Side chain by side chain: a minibinder for a DUF523 protein

The target is a DUF523 domain-containing protein from Psychrobacter.

Target sequence: MVANNAKEALLVSACLLGQRVRYDGGHAQLADNELLTQLRSKFTVIAICPEILGGLATPRPAAEIQQRGGGIEVVDCAGQSVSAAFIKGAEQASIIAQQQQVTRALLKSKSPSCGRGLIYDGSFTSQLCQGDGITVQHLQALGIEVYHEGEIGLLLDDN

Starting minibinder sequence: GLEELERYYAEKVKRLSIEDLKAILRELAESGDEEGLVALFTAAIKNSPRTFALLYVYAMNELPEYIEALSRAIAEARRRAEQ

In silico complex, binder last:
């Protein structure tokens, strides 16, 4: 593609595009196909799954972010630390974002990797708290604006 | 074995263009050669994270019909490269 007709690149959680990469082996495909069509007409969509990028299988135990020992840790529901995988996935997502000159991302809400603003609180009891997933933290450190699936209207209407 | 195949692809990662590597990736995916996919991705991760990122983007966006096999191979390659 030559730059004179290039659309802005948008990182998008692969599960929102219907890829079966979620921890339970499912997807979270956007229900409104018109929104997805509009996104693809405005953006060059780049699918990512940071948990796969970090080496986690599909399916895998659910994970949540916990406060531990003066820091944070990502722990799965079987009690295993998966922080290293989450960090490596976030680092790789950052490399992709830089290579593709990404300035915005559409990422799956509440995910310990991709959630922005609200995430599960680490108790595995379906309780939410304020916070950002590991990949969101890395992308925001690069100045990338992160949106979740409920905010697609803002991406389509930006001026 | 897998070690020998990794060495083979390490040379390819160092010497070939990204377009040639994408072609190899497509052939491996189309033939169902999951061991080859693991070896190629492992070699890319170990030798050039930048090259791996380009191959990952190509795979996820241009080879969606193979995404389950590609995802398994990527996850395994990441584990192998971490050892």
């Amino acid at each position: 593609m030559v730059a004179n007709n290039a659309k802005e690149a948008l990182l998008v959680s692969a599960c929102l595009l219907g890829q079966r990469v979620r921890y339970d082996g499912g997807h979270a495909q956007l229900a409104d196909n018109e929104l997805l069509t509009q996104l693809r007409s405005k953006f060059t969509v780049i699918a990512i799954c940071p948990e796969i990028l970090g080496g986690l299988a599909t399916p895998r135990p659910a994970a949540e972010i916990q406060q531990r020992g003066g820091g944070i840790e990502v722990v799965d529901c079987a009690g295993q630390s998966v922080s290293a995988a989450f960090i490596k996935g976030a680092e790789q997502a950052s490399i992709i974002a830089q290579q593709q000159q990404v300035t915005r991302a559409l990422l799956k809400s509440k995910s310990p990797s991709c959630g922005r603003g609200l995430i599960y609180d680490g108790s595995f009891t379906s309780q939410l708290c304020q916070g950002d997933g590991i990949t969101v933290q890395h992308l925001q450190a690069l100045g990338i604006e992160v949106y979740h699936e409920g905010e697609i209207g803002l991406l389509l209407d930006d001026n | 074995g897998l070690e020998e195949l990794e060495r083979y692809y390490a040379e390819k990662v160092k010497r070939l263009s990204i377009e040639d590597l994408k072609a190899i990736l497509r052939e491996l995916a189309e033939s169902g050669d999951e061991e080859g996919l693991v070896a190629l991705f492992t070699a890319a991760i170990k030798n050039s994270p930048r090259t791996f990122a380009l191959l990952y983007v190509y795979a996820m966006n241009e080879l969606p019909e193979y995404i389950e096999a590609l995802s398994r191979a990527i996850a395994e390659a990441r584990r192998r490269a971490e050892q």

Every structure and binding outcome described here is predicted by computation rather than measured.

What happens when binder Asn61 changes to Asp? Asn61 sits in the binder's fourth helix and hydrogen bonds to the backbone of target Ala47.

Prediction: The design is expected to be a weaker binder, so the starting sequence remains the baseline. Asp61 makes no consistent contact with the target. Asparagine's amide can donate a hydrogen bond, whereas a charged aspartate cannot, which probably explains the loss.

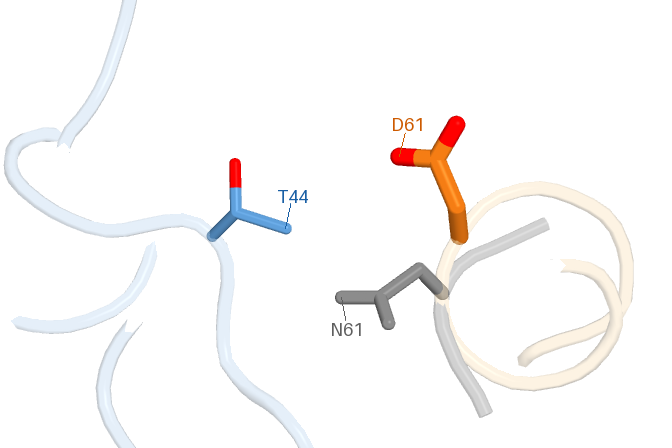
Asn61 to Asp near target Thr44, with the old binder laid onto the new pose, the old side chain gray, the new one orange and the target blue. Dashes in these pictures mark polar contacts in a single prediction; the text follows the consensus of the predictions, so the two can differ.

What does Tyr56 to His do? This binder tyrosine, also in helix 4, rests against target Ile48, Leu53 and Ile96 and hydrogen bonds to the backbone of Cys49.

Prediction: Predicted binding is weaker, and Tyr56 stays. Of those partners, His56 keeps only Leu53. Binder Ala53 picks up target Ile96, and binder Ala75 shifts from target Gly55 to Ala57. The smaller, more polar ring seems to cover this hydrophobic patch less well.

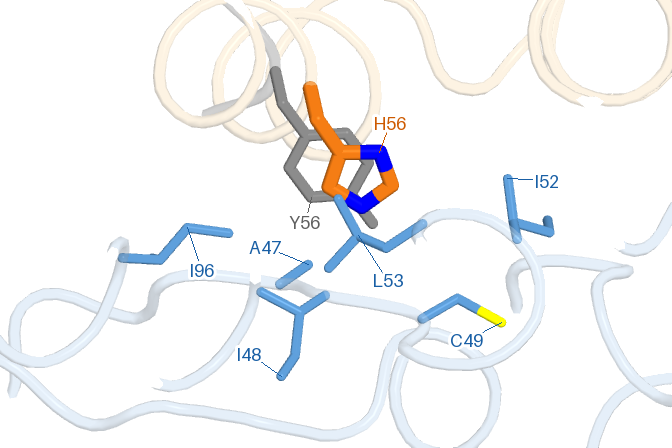
Tyr56 to His, with target Ile48, Cys49, Leu53 and Ile96.

How about Ile67 to Val, in the binder's fifth helix? The isoleucine only grazes target Gln19.

Prediction: Predicted binding is essentially unchanged, and the baseline keeps Ile67. Valine settles against Gln19 despite being a carbon smaller. Both side chains are branched and hydrophobic, and such a marginal contact apparently accommodates either.

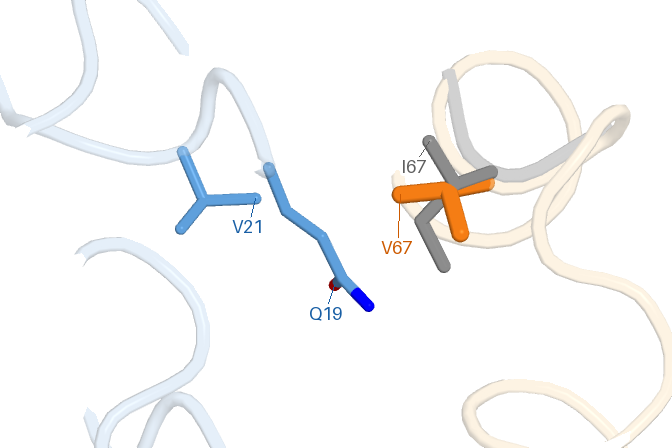
Ile67 to Val, beside target Gln19 and Val21.

What follows from Val57 to Phe? In binder helix 4, the valine nestles against target Ile46 and Ile96.

Prediction: The substitution is predicted to diminish binding and is dropped. The complex cannot be modelled reliably, leaving the new contacts unknown. One plausible reading is that a space suited to a compact valine cannot take an aromatic ring, however hydrophobic.

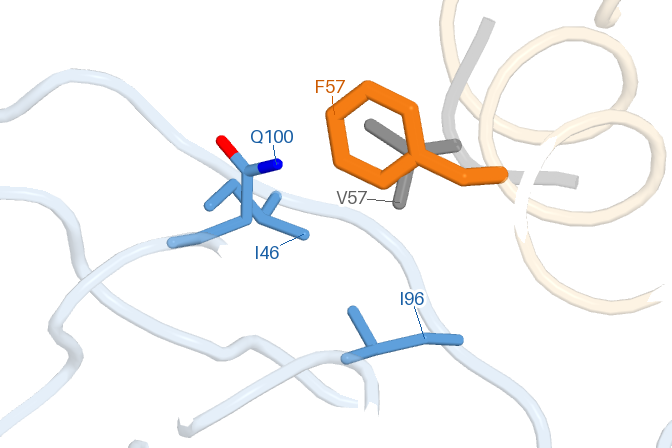
Val57 to Phe, with target Ile46, Ile96 and Gln100.

How does the binder respond to Tyr56 to Asn? This replaces the ring lying against target Ile48, Leu53 and Ile96, along with the hydroxyl that reaches the Cys49 backbone.

Prediction: Predicted binding is far weaker, so the tyrosine is retained. No dependable binding arrangement emerges. Asparagine can form hydrogen bonds, but it is probably too short and polar to stand in for a broad ring among hydrophobic neighbors.

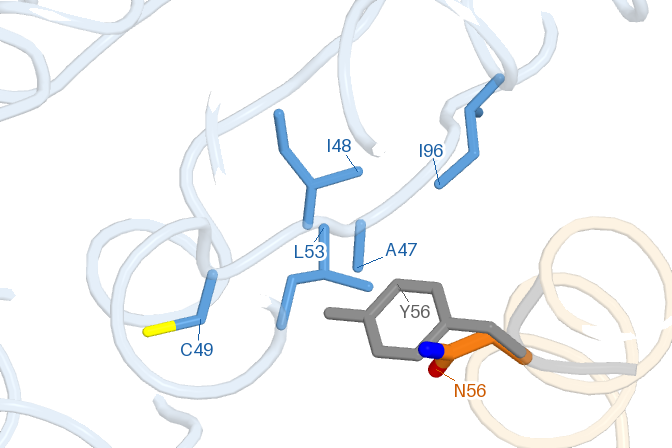
Tyr56 to Asn, laid onto the earlier design's pose, with target Ile48, Cys49, Leu53 and Ile96.

What if Tyr56 to Val is paired with Ile67 to Gln? In the baseline, binder Tyr56 spans the target's Ile48, Leu53 and Ile96 patch, while binder Ile67 brushes target Gln19.

Prediction: The predicted effect is negative, and neither substitution is kept. Val56 reaches only Leu53, and Gln67 leans on Gln19. Binder Ala53, Leu54 and Met60 gain contacts, while Arg50, Val57 and Ala75 lose some. Valine may be too small to replace the ring, although this design cannot separate the two substitutions.

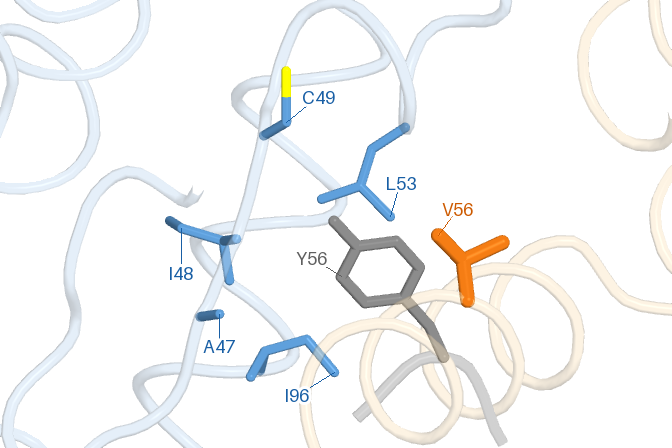
Tyr56 to Val, with target Ile48, Cys49, Leu53 and Ile96.

What is the effect of Leu54 to Ala? This leucine in binder helix 4 lies against target Gln99.

Prediction: The design is expected to bind about as well as the baseline, which keeps Leu54. Alanine hardly reaches Gln99, suggesting that the leucine's contact with this polar residue contributes little.

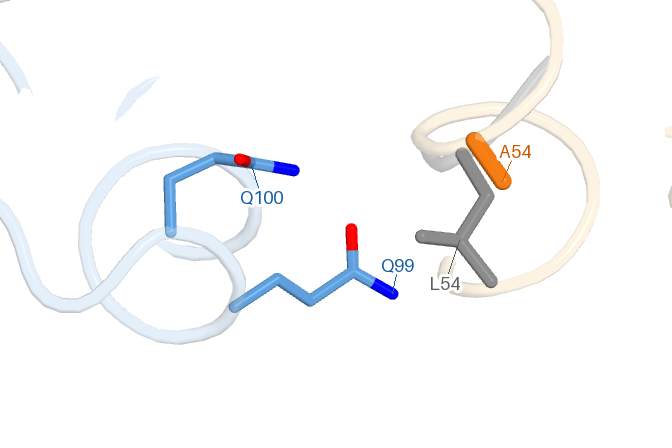
Leu54 to Ala, near target Gln99 and Gln100.

And Glu82 to Asp? Near the end of binder helix 5, the glutamate lies against target Lys88 and forms a salt bridge with it.

Prediction: This substitution is predicted to boost binding and enters the baseline. Asp82 keeps the negative charge on a shorter side chain and still touches Lys88, though without a salt bridge in this model. The contacts do not explain the gain.

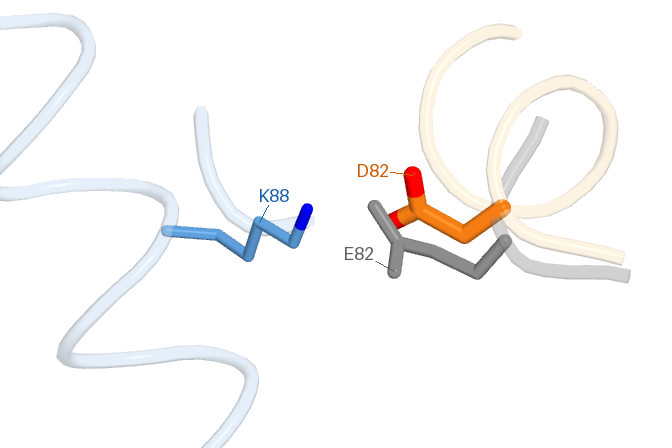
Glu82 to Asp, beside target Lys88.

What comes of combining Tyr56 to His with Arg78 to Phe? Binder Tyr56 occupies its hydrophobic patch. Binder Arg78, in helix 5, hydrogen bonds to target Gln92 and the Leu53 backbone, runs along Gly54 and Gly55, and sits close to the similarly charged Lys88.

Prediction: The design is expected to be a much weaker binder, and both substitutions are discarded. His56 touches target Ile52 and Leu53. Phe78 meets target Leu53, Gly54, Gly55 and Lys88, removing the like-charge pairing but also arginine's hydrogen bonds. Either substitution could contribute to the decline.

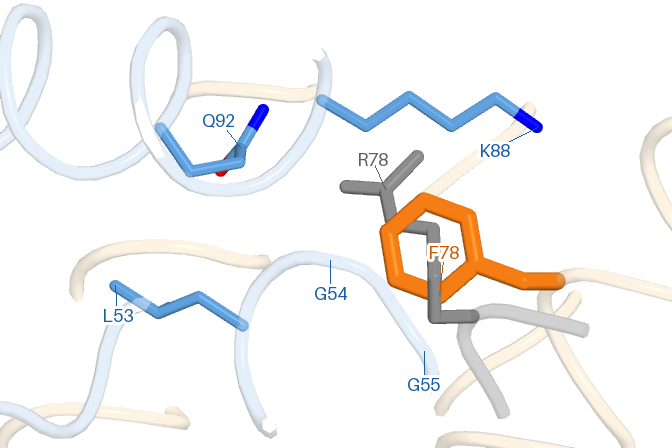
Arg78 to Phe, with target Leu53, Gly54, Gly55, Lys88 and Gln92.

What does Tyr56 to His do alone, now that the binder carries Asp82? The tyrosine's target partners are still Ile48, Leu53, Ile96 and the Cys49 backbone.

Prediction: The predicted effect is strongly negative, and the baseline stands. His56 again holds only Leu53, and new contacts from binder Ala53 and Asn61 apparently fail to compensate. Histidine alone could therefore account for the previous design's large drop, leaving the effect of Phe78 unresolved.

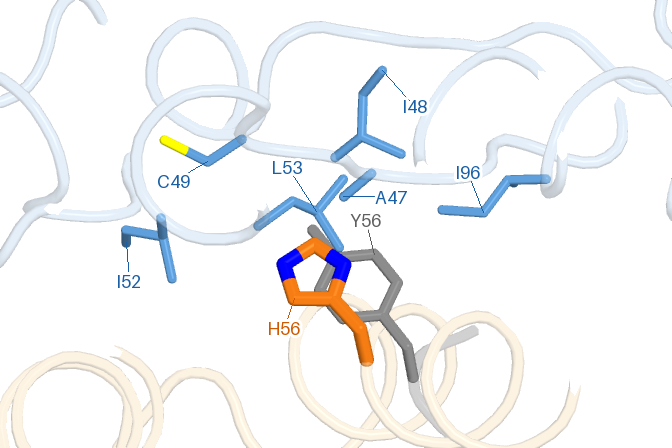
Tyr56 to His, with target Ile48, Cys49, Ile52, Leu53 and Ile96.

How does Arg50 to Asn play out? This residue, early in binder helix 4, hydrogen bonds to target Gln99 through its own backbone.

Prediction: Predicted binding is stronger, and Asn50 joins Asp82 in the baseline. The bond to Gln99 persists, as a backbone interaction can when the side chain changes. Asparagine often suits the beginning of a helix, which might help, but the contacts themselves offer no explanation.

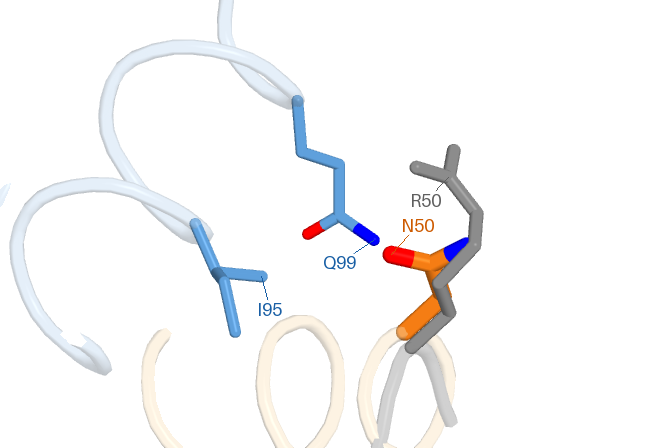
Arg50 to Asn, near target Ile95 and Gln99.

What about Tyr56 to Ile together with Met60 to Val? Both lie in binder helix 4, where Tyr56 covers target Ile48, Leu53 and Ile96, and the Met60 backbone hydrogen bonds to target Gln19.

Prediction: The pair is predicted to diminish binding greatly and is not adopted. The binder's placement is too uncertain to read contacts from. Isoleucine lacks tyrosine's reach, and two side chains that branch near the backbone may strain the helix, but neither substitution can be singled out.

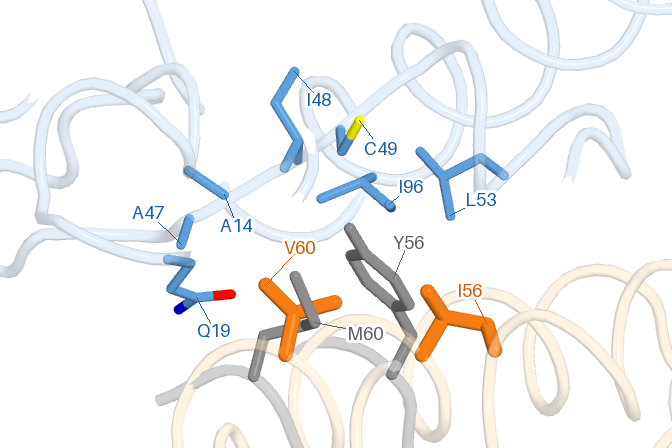
Tyr56 to Ile and Met60 to Val, with target Gln19, Ile48, Cys49, Leu53 and Ile96.

Where does Ala53 to Gly lead? From binder helix 4, the alanine makes only glancing contact with target Gln92, Ile95, Ile96 and Gln99.

Prediction: The predicted effect is positive, so Gly53 is carried forward. Glycine skims Gln92, Ile96 and Gln99, and the backbone of binder Pro49 gains a hydrogen bond to target Gln92. Glycine usually costs some helix stability, but removing the methyl group may let this stretch settle against the target's helix.

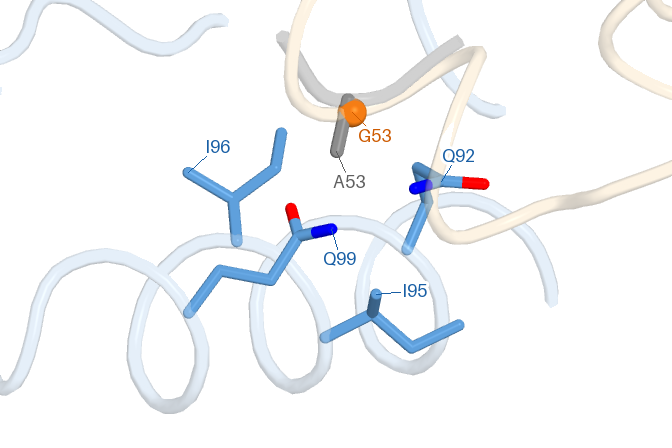
Ala53 to Gly, with target Gln92, Ile95, Ile96 and Gln99.

What happens with Ala75 to Trp? This small residue in binder helix 5 rests on Gly55 in a target loop.

Prediction: A weaker binder is expected, and Ala75 remains. Tryptophan spreads over target Gly55, Leu56 and Ala57 and hydrogen bonds to the Gly55 backbone. However, binder Arg79 loses its hydrogen bond and packing with Gly55, and binder Arg78 loses its bond to target Gln92. The bulky ring may displace interactions worth more than those it adds.

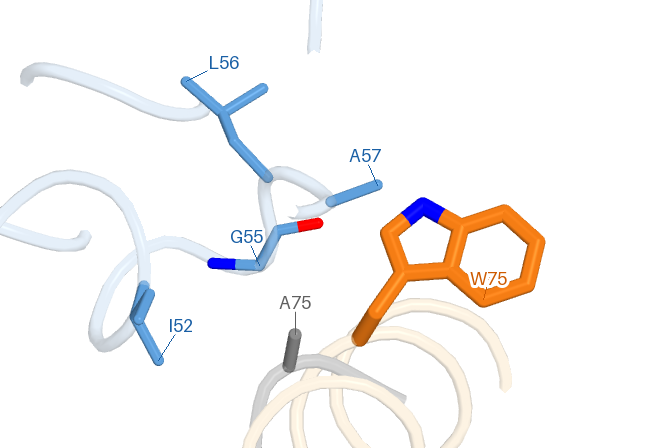
Ala75 to Trp, with target Ile52, Gly55, Leu56 and Ala57.

How does Val57 to Trp fare? In the current baseline, this binder valine touches target Ile46 and Gln100.

Prediction: Predicted binding is much weaker, and valine is kept. As with phenylalanine, the modelling yields no trustworthy complex. Both results suggest that there is too little room here for a large aromatic side chain.

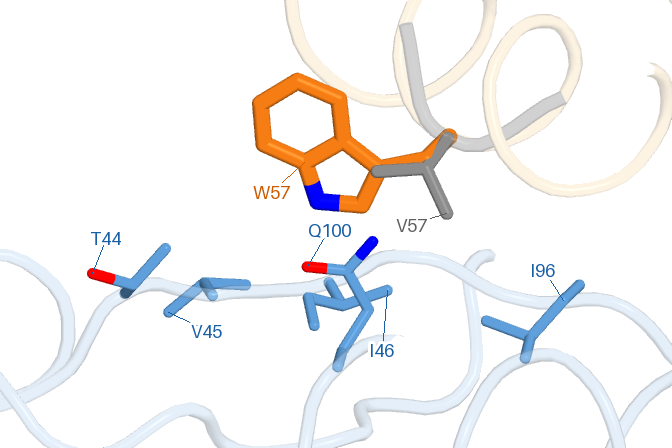
Val57 to Trp, with target Ile46, Ile96 and Gln100.

What do Phe52 to Thr and Arg78 to His do together? Binder Phe52, in helix 4, contacts target Leu53 and Gln92. Binder Arg78 lies along target Gly54 and Gly55 and hydrogen bonds to Gln92 and the Leu53 backbone.

Prediction: This design is expected to be a stronger binder and becomes the baseline. Thr52 touches only Gln92, while His78 gives up Gln92 but preserves arginine's other interactions. Binder Tyr56 now meets target Gln92 and lets go of Ile48, Ile96 and the Cys49 backbone. Binder Met60 takes up target Ile48 and hydrogen bonds through its backbone to Gln19. The smaller side chains may allow the interface to resettle, though neither can be credited alone.

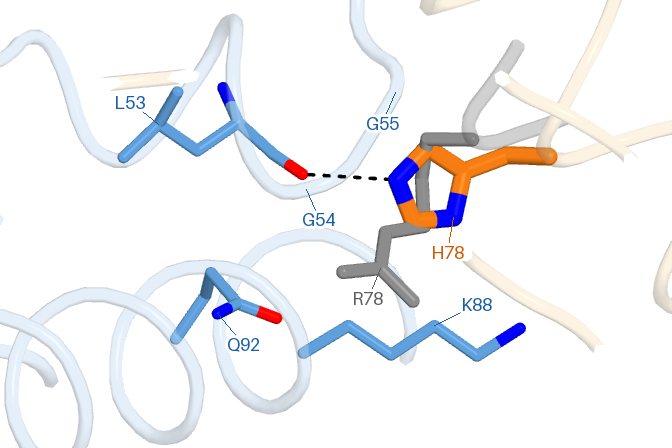
Arg78 to His, with target Leu53, Gly54, Gly55, Lys88 and Gln92.

The best design overall carries Arg50 to Asn, Phe52 to Thr, Ala53 to Gly, Arg78 to His and Glu82 to Asp. Its predicted binding is far stronger than the starting design's, and its interface is modelled with confidence.

Final sequence: GLEELERYYAEKVKRLSIEDLKAILRELAESGDEEGLVALFTAAIKNSPNTTGLLYVYAMNELPEYIEALSRAIAEAHRRADQ

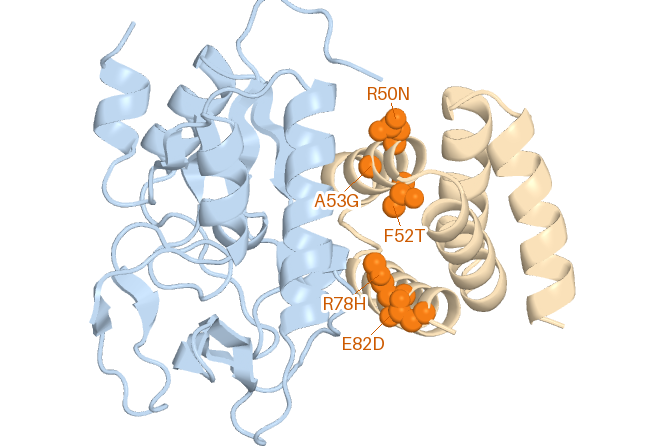
The whole final complex, with the target pale blue, the binder pale orange and the side chains that differ from the start as orange spheres.

For this target, the predictions favor carefully sized hydrophobic side chains along binder helix 4. Tyr56, which ends up against target Leu53 and Gln92, is preferred to every replacement tried, although its bond to Cys49 appears dispensable. Compact Val57 fits target Ile46 and Ile96, and Met60 covers Ile48 and Cys49. Position 61 favors asparagine, a hydrogen bond donor for the target's Ala47 backbone. Earlier in that helix, the favored design has the smaller Asn50, Thr52 and Gly53, with the backbones of Pro49 and Asn50 bonding to target Gln92 and Gln99.

On helix 5, the favored arrangement sets binder Ser71 and Ile74 against target Ile52, a hydrogen-bonding histidine at 78 by the target's Leu53 backbone, and a short acidic residue at 82, which forms a salt bridge with target Lys88 in the final model. Binder positions 54 and 67 tolerate the trimming tested. The predictions argue against shrinking Tyr56, putting aromatic bulk at 57 or tryptophan at 75, and placing aspartate at 61.